Researcher: The target is a DUF2769 domain-containing protein from Euryarchaeota, possibly just one domain of it: MTNIEFNMATIGKCKCPECPVQAQSSCAMDKLDKLEKTMNYPPETTVAKEKEITSHPEHVPEAYCATGTATCPDLDSKNMCQCGTCDVWKENRLGEGEPGGYFCSKGKAP

The starting binder is a nanobody, numbered sequentially along its chain: QVQLQESGGGLVQPGGSLRLSCAASGTISDIYIIGWYRQAPGKERELVASISKRGTIKYAESVEGRFTISRDNVKNTLYLQMNSLKPEDTAMYYCRDDLYDSWGQGTQVTVSS

Co-folded model of the target and the binder:
Amino acid sequence: MTNIEFNMATIGKCKCPECPVQAQSSCAMDKLDKLEKTMNYPPETTVAKEKEITSHPEHVPEAYCATGTATCPDLDSKNMCQCGTCDVWKENRLGEGEPGGYFCSKGKAP
Amino acid sequence: QVQLQESGGGLVQPGGSLRLSCAASGTISDIYIIGWYRQAPGKERELVASISKRGTIKYAESVEGRFTISRDNVKNTLYLQMNSLKPEDTAMYYCRDDLYDSWGQGTQVTVSS
Repeated sequence: MTNIEFNMATIGKCKCPECPVQAQSSCAMDKLDKLEKTMNYPPETTVAKEKEITSHPEHVPEAYCATGTATCPDLDSKNMCQCGTCDVWKENRLGEGEPGGYFCSKGKAP
Repeated sequence: QVQLQESGGGLVQPGGSLRLSCAASGTISDIYIIGWYRQAPGKERELVASISKRGTIKYAESVEGRFTISRDNVKNTLYLQMNSLKPEDTAMYYCRDDLYDSWGQGTQVTVSS
């Protein structure tokens, strides 16, 4: 049974910000721009930044293995998924499940 | 959290160059935004350059065109190549994970004729 926690450690390891599946999605890129501004938003405390980010998974265009299918409508899953290069995927053996990748279109890891 | 350690500072003449290094104790590519900050005596800390996980780079206007940030995920090291140094670049330089509210000891850069 896989229990991927939606937290800053999982978000940090995720490859979706670099992933071809969402590279041409204006929806996903806009969410990434806003997310990066939240992380640069001084003088917020670490706890406040983490809470803001993890409380709004719909604003975070990554870590879909923990949260489920992307809310952005313009991803292109014909492109190569990068989850197989992710430490979360490897450490939790997510490739052995169904879905074993493309969590952004297929739902969270089982 | 990843531990960061700065090095490479020193005394240099105007127009000279230095390369700062920031060694990470863990996986530097897990850091969502990592950057260089500096603080001159009597002044506030300011962003010099940053790079995000997906590769978005930002520079302060005062250093753009002269400084180059880069990240080596194999060596787990962040670099700041500083060219055409000016006396106004004299400061303590810090490497920082923007998510965390902590600062290392920094590395001193002094530009003086």

Modeller: Every structure and every effect on binding here is computed rather than measured.

Researcher: How would R54Q change the interaction with the target?

Modeller: It is predicted to weaken it greatly. The binder's Arg54, in CDR2, forms salt bridges with Asp33 and Glu36 on a target helix and rests against Pro17 and Leu32. Glutamine is shorter and neutral, and with it no reliable bound arrangement emerges, which suggests that the charge pairing matters. The starting design remains the parent.

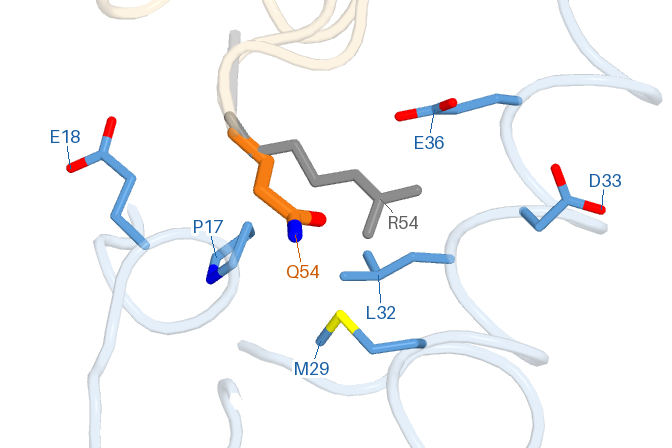
R54Q beside target Pro17, Leu32, Asp33 and Glu36, with the old side chain gray, the new one orange and target residues blue. These views use one predicted model apiece and draw its polar contacts as dashes; the text follows the consensus of the predictions, so the two can differ.

Researcher: Is the D98W mutant predicted to be the better binder?

Modeller: Yes, predicted better. Asp98, in CDR3, offers only a backbone hydrogen bond to the target's Lys49. Tryptophan keeps that, adds a hydrogen bond to the Met39 backbone, and lies against Met39, Pro42 and Lys49. The large ring probably covers nonpolar surface that aspartate leaves unused. D98W is carried forward in the new parent.

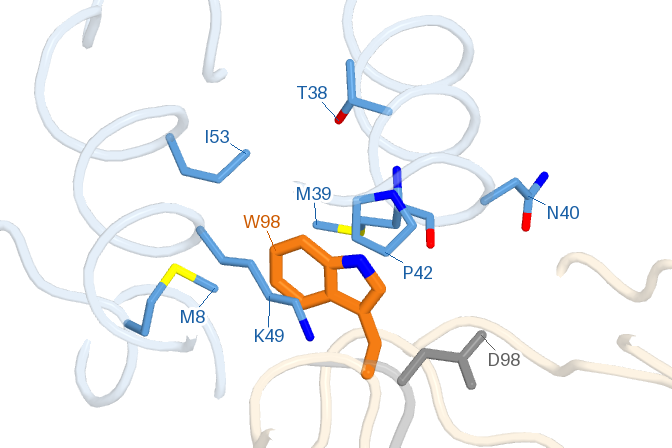
D98W with target Met39, Pro42 and Lys49.

Researcher: Which better describes R54F: a stronger binder than the parent, or a weaker one?

Modeller: A far weaker one, by prediction. Phenylalanine could in principle cover the target's Pro17 and Leu32 as arginine does, but it has no charge to offer Asp33 and Glu36. The complex cannot be placed with confidence, so nonpolar bulk seems a poor substitute.

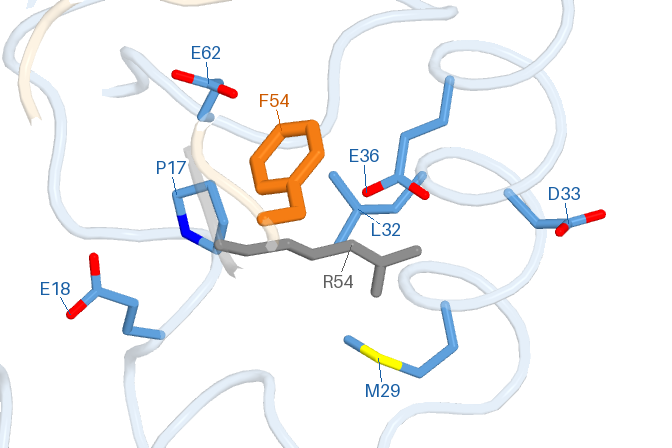
R54F with target Pro17, Leu32, Asp33 and Glu36.

Researcher: Pick the word for the D101I mutant's binding: stronger or weaker?

Modeller: Weaker, as modelled. In the parent, Asp101 of CDR3 hydrogen-bonds to the side chain and backbone of the target's Thr46 and forms a salt bridge with Lys49. Isoleucine touches Pro43, Thr45 and Thr46 but makes none of those polar links, and the binder's Trp98 loses its hold on Pro42 and its hydrogen bond to Lys49. The added packing apparently cannot repay those losses.

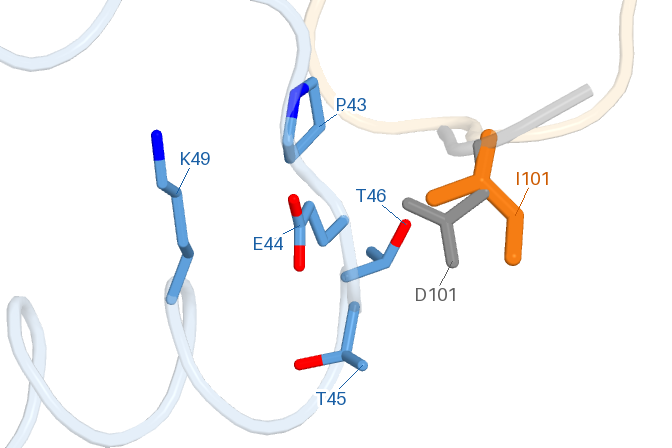
D101I with target Pro43, Thr45, Thr46 and Lys49.

Researcher: Is the binder worse after R54S than the parent is?

Modeller: Yes, it is expected to bind much worse. Serine is polar, but it lacks both the charge that pairs arginine with the target's Asp33 and Glu36 and the length that reaches Pro17 and Leu32. No dependable binding geometry appears.

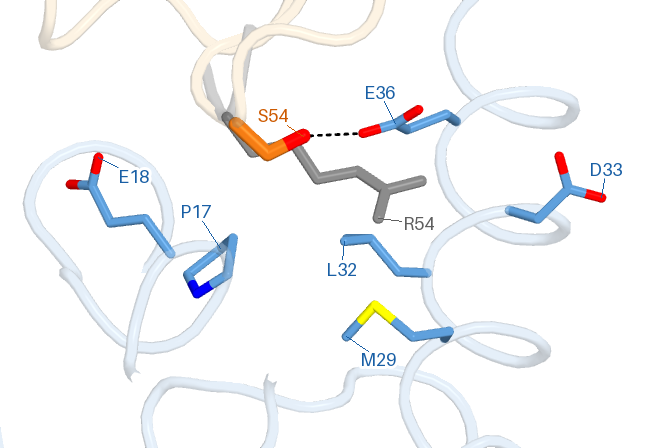
R54S with target Pro17, Leu32, Asp33 and Glu36.

Researcher: Suppose R54Y is introduced. What happens to binding?

Modeller: It is predicted to weaken sharply, again without a convincing complex. Tyrosine combines bulk with a hydroxyl that can donate a hydrogen bond, but a neutral donor seems unable to replace arginine's salt bridges to two acidic target residues.

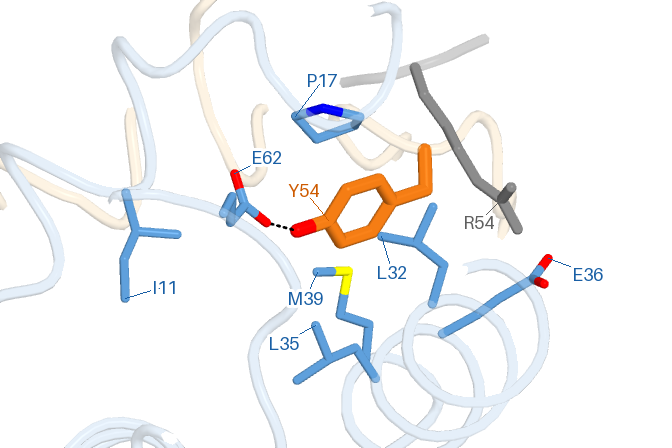
R54Y with target Pro17, Leu32, Glu36 and Glu62.

Researcher: How would I33Q change the interaction?

Modeller: It would strengthen it greatly, according to the prediction. Ile33, in CDR1, leans on the target's Glu36 and Met39. Glutamine keeps the Met39 contact, and its amide hydrogen-bonds to Asn40, which isoleucine's side chain cannot do. The binder's framework joins in too: Tyr37 bonds to the Asn40 backbone and touches Pro42, while Leu47 meets Asn40. The gain may come from this whole cluster, although the binder's Lys53 loses a bond to the Ile11 backbone. The parent now carries I33Q/D98W.

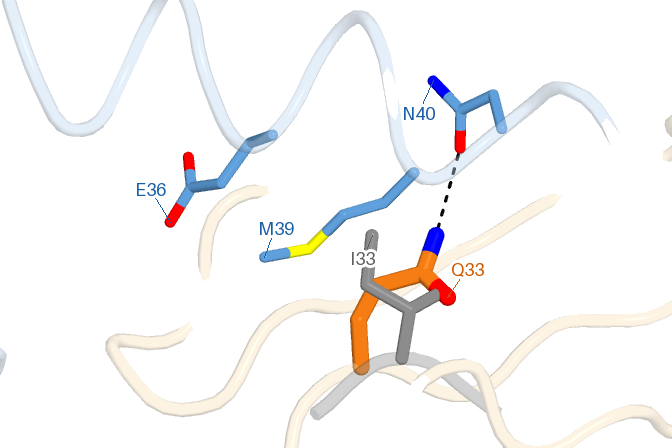
I33Q with target Glu36, Met39 and Asn40.

Researcher: Is the Y32L mutant predicted to bind better?

Modeller: No, predicted far worse. Tyr32, in CDR1, sits against the target's Ile11, Pro17, Met39 and Glu62, and hydrogen-bonds to Glu62. Leucine retains Ile11 and Met39 and picks up Gly12, but loses Pro17 and Glu62 altogether. The site appears to need a polar group as well as a nonpolar body.

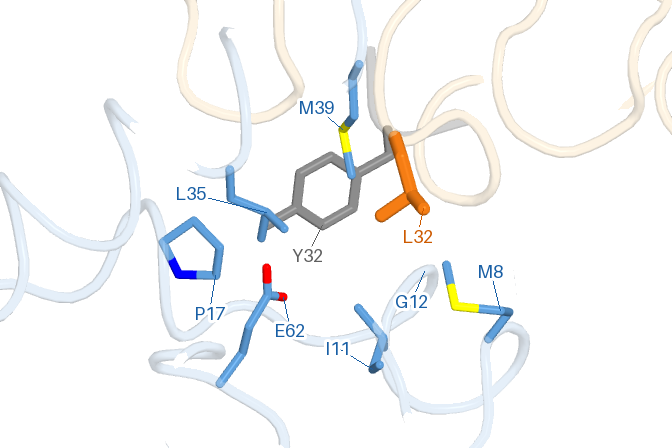
Y32L with target Ile11, Gly12, Pro17, Met39 and Glu62.

Researcher: Is T56I a stronger binder than the parent, or a weaker one?

Modeller: A weaker one, as computed. Thr56, in CDR2, hydrogen-bonds to the target's Glu36. Isoleucine is similarly branched but has no hydroxyl, and only grazes that glutamate. Losing the bond probably contributes, and the binder's Arg96 and Leu99 also give up hydrogen bonds, to Met39 and Lys49 respectively.

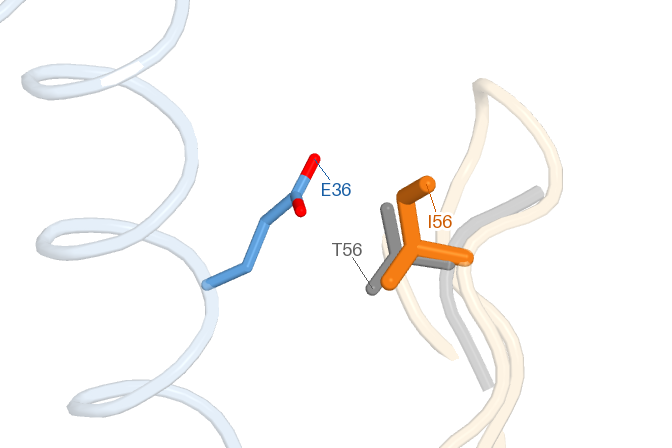
T56I with target Glu36.

Researcher: For R54L, is binding stronger or weaker?

Modeller: Much weaker, the prediction says, and no trustworthy complex forms. In this parent, Arg54 lies along the target's Leu32 and Glu36 and still pairs with Asp33 and Glu36. Leucine imitates only its greasy stem. Whether small, polar, aromatic or aliphatic, these replacements all lack the positive charge, which is the likeliest common cause.

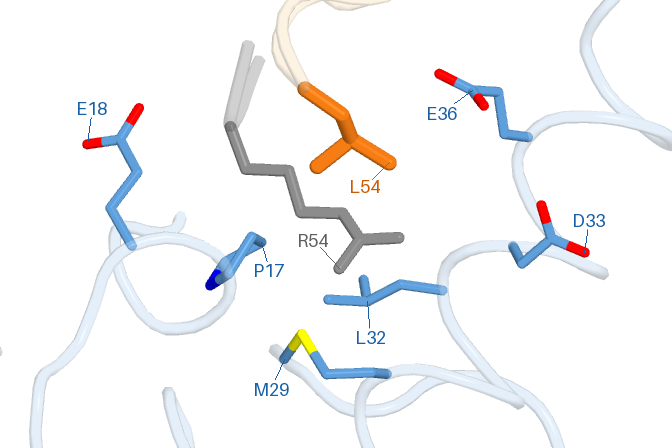
R54L with target Leu32, Asp33 and Glu36.

Researcher: Does I34Q leave the binder worse than the parent?

Modeller: Yes, it is predicted to bind worse. Neither isoleucine nor glutamine at this CDR1 position touches the target consistently, so direct contacts don't explain it. Elsewhere, the binder's Thr56 loses its bond to Glu36, and its Asp30 comes near the target's like-charged Asp87. Ile34 may help hold the binding loops in shape.

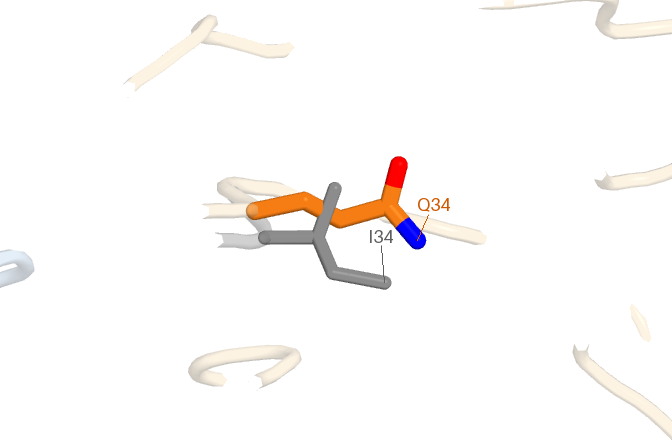
I34Q, with no target residue close enough to be drawn.

Researcher: Suppose K53V goes in. What happens to binding?

Modeller: It is expected to drop steeply. Lys53, in CDR2, hydrogen-bonds to the backbone of the target's Gly12 and Cys14 and lies against Pro17 and Glu18. Valine yields no credible bound arrangement, probably because it is short and has no amino group to offer those backbone carbonyls.

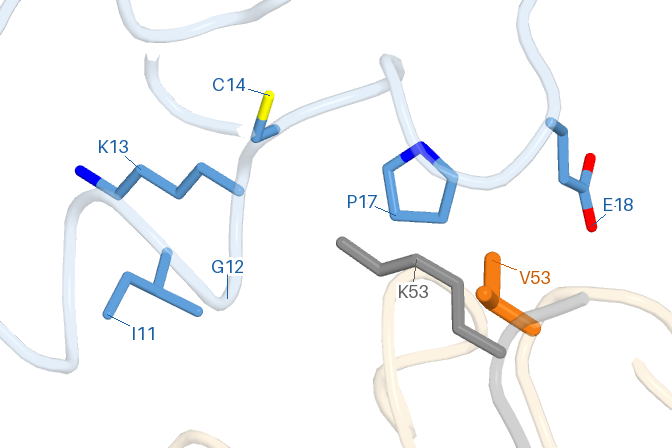
K53V with target Gly12, Cys14, Pro17 and Glu18.

Researcher: How would L99F change the interaction?

Modeller: The prediction is that it would weaken it greatly. Leu99, in CDR3, nestles against the target's Met8 and Gly12, while its backbone hydrogen-bonds to Lys49. Phenylalanine keeps only Met8, and the binder's Asp30 and Tyr37 lose their contacts with Lys13 and Pro42. Both side chains are hydrophobic, so the problem is probably the shape and size of the ring.

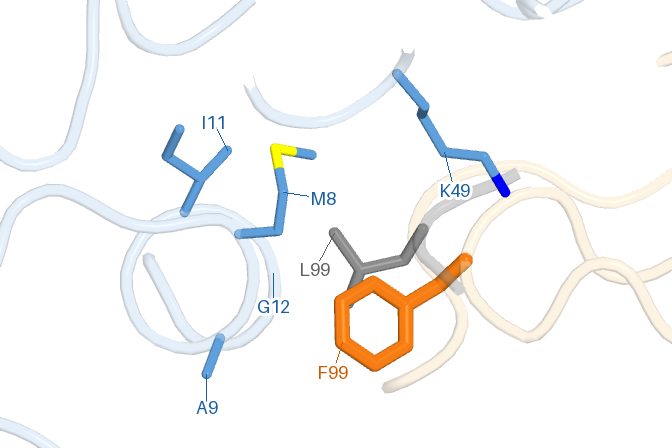
L99F with target Met8, Gly12 and Lys49.

Researcher: Is Y32H predicted to be the better binder?

Modeller: No, predicted worse, though less severely than Y32L. Histidine preserves tyrosine's hydrogen bond to the target's Glu62 and its packing with Ile11 and Met39, but the smaller ring misses Pro17. Keeping the Glu62 bond may be what softens the loss.

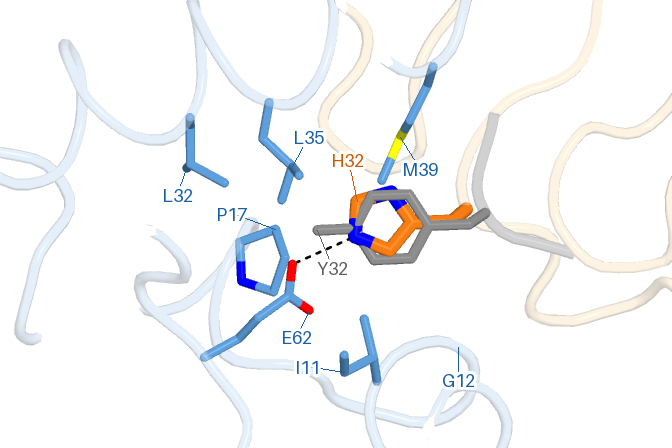
Y32H with target Ile11, Pro17, Met39 and Glu62.

Researcher: Which describes Y32M: stronger than the parent, or weaker?

Modeller: Far weaker, as modelled. Methionine spreads over the target's Met8, Ile11, Gly12 and Met39 but, like leucine, abandons Pro17 and Glu62. The binder's Lys53 picks up a salt bridge with Glu62, without rescuing the mutant. This supports the idea that position 32 needs its own hydrogen-bonding ring.

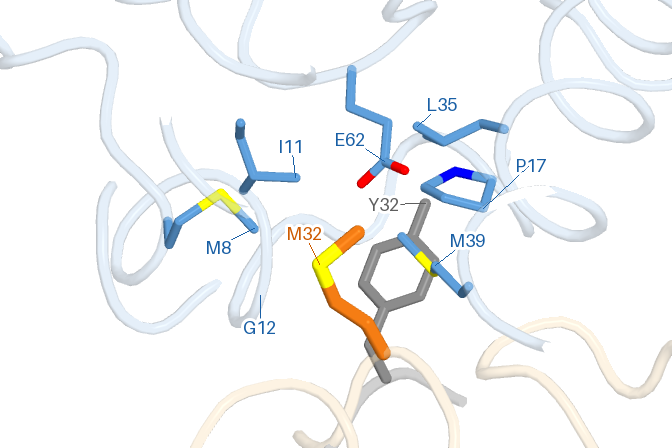
Y32M with target Met8, Ile11, Gly12, Pro17, Met39 and Glu62.

Researcher: Pick the word for L99Y: stronger or weaker?

Modeller: Weaker, by a large predicted margin. Tyrosine keeps the backbone bond to the target's Lys49, touches Thr46 and gains a hydrogen bond to Glu50, but it leaves Met8 and Gly12. Both aromatic replacements lose Gly12, suggesting that leucine's compact fit there is worth more than a new bond elsewhere.

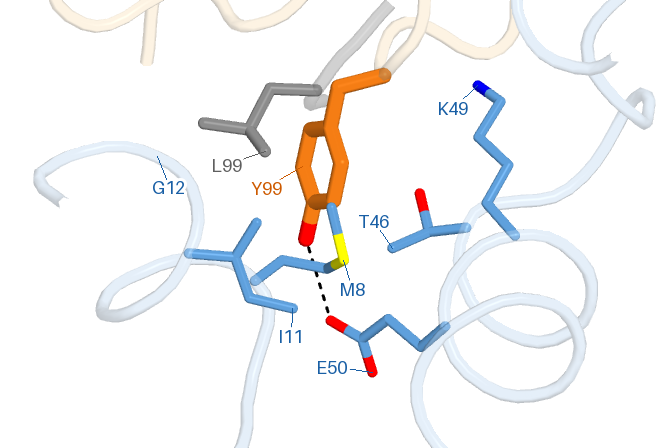
L99Y with target Met8, Gly12, Thr46, Lys49 and Glu50.

Researcher: Is the binder worse with K53H?

Modeller: Yes, it is expected to bind far worse, with no well-defined complex. Histidine can donate hydrogen bonds, but it is shorter than lysine and mostly uncharged at neutral pH. Like valine, it probably cannot deliver a positive group to the backbone of the target's Gly12 and Cys14.

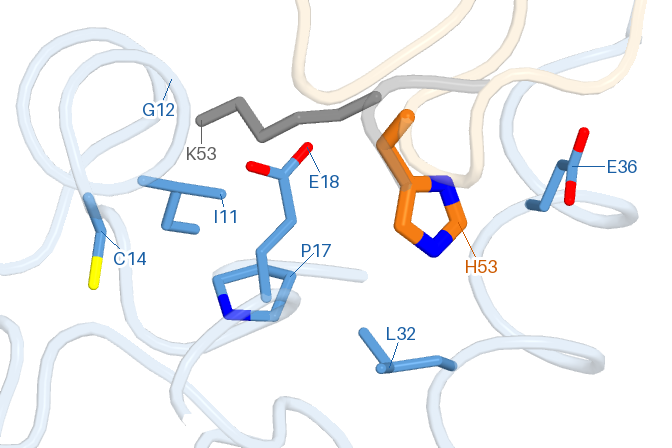
K53H with target Gly12, Cys14, Pro17 and Glu18.

Researcher: Suppose S52K is introduced. What happens to binding?

Modeller: It is predicted to weaken greatly. Ser52, in CDR2, hydrogen-bonds to the target's Glu36. Lysine still touches that glutamate but forms neither a hydrogen bond nor a salt bridge, and the binder's Ser50 and Arg96 lose their bonds to Asn40 and Met39. The site may be too tight for a long side chain, however suitable its charge looks.

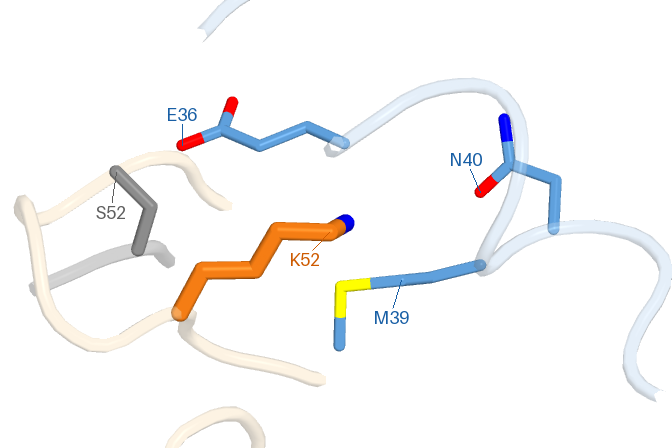
S52K with target Glu36, Met39 and Asn40.

Researcher: Which design comes out best overall?

Modeller: The I33Q/D98W mutant, predicted to bind far better than the starting design, with moderate confidence in its modelled interface. Its sequence is: QVQLQESGGGLVQPGGSLRLSCAASGTISDIYQIGWYRQAPGKERELVASISKRGTIKYAESVEGRFTISRDNVKNTLYLQMNSLKPEDTAMYYCRDWLYDSWGQGTQVTVSS

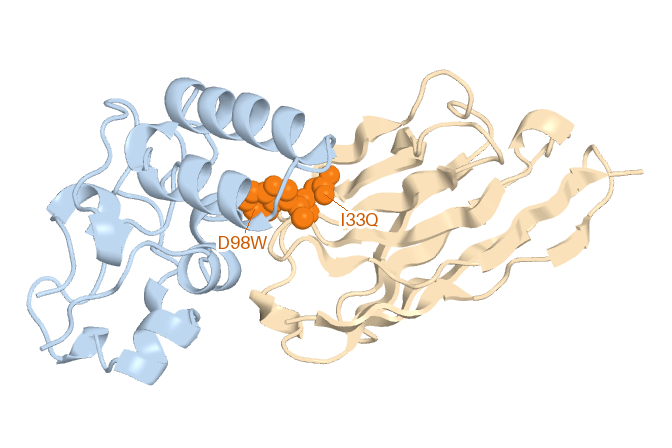
The whole final complex, with the target pale blue, the binder pale orange and the side chains that differ from the start as orange spheres.

Researcher: What does this target want from a binder?

Modeller: In CDR2, the predictions favor long, positive side chains at two positions: Arg54 for the target's Asp33 and Glu36, and Lys53 for the backbone of Gly12 and Cys14. Around them, they favor small hydroxyl residues, Ser52 and Thr56, bonding to Glu36.

In CDR1, they favor Tyr32, which spans the target's Ile11, Pro17 and Met39 while bonding to Glu62, and the amide of Gln33 facing Asn40, supported by framework Tyr37 and Leu47. In CDR3, they favor a large aromatic, Trp98, against Met39 and Lys49, a compact aliphatic, Leu99, against Met8 and Gly12, and an acid, Asp101, for Thr46 and Lys49.

They argue against removing the charge at binder positions 53 and 54, trading hydrogen bonds at 32, 56 or 101 for nonpolar side chains, placing lysine at 52 or a ring at 99, and making Ile34 polar, even though it has no steady contact with the target.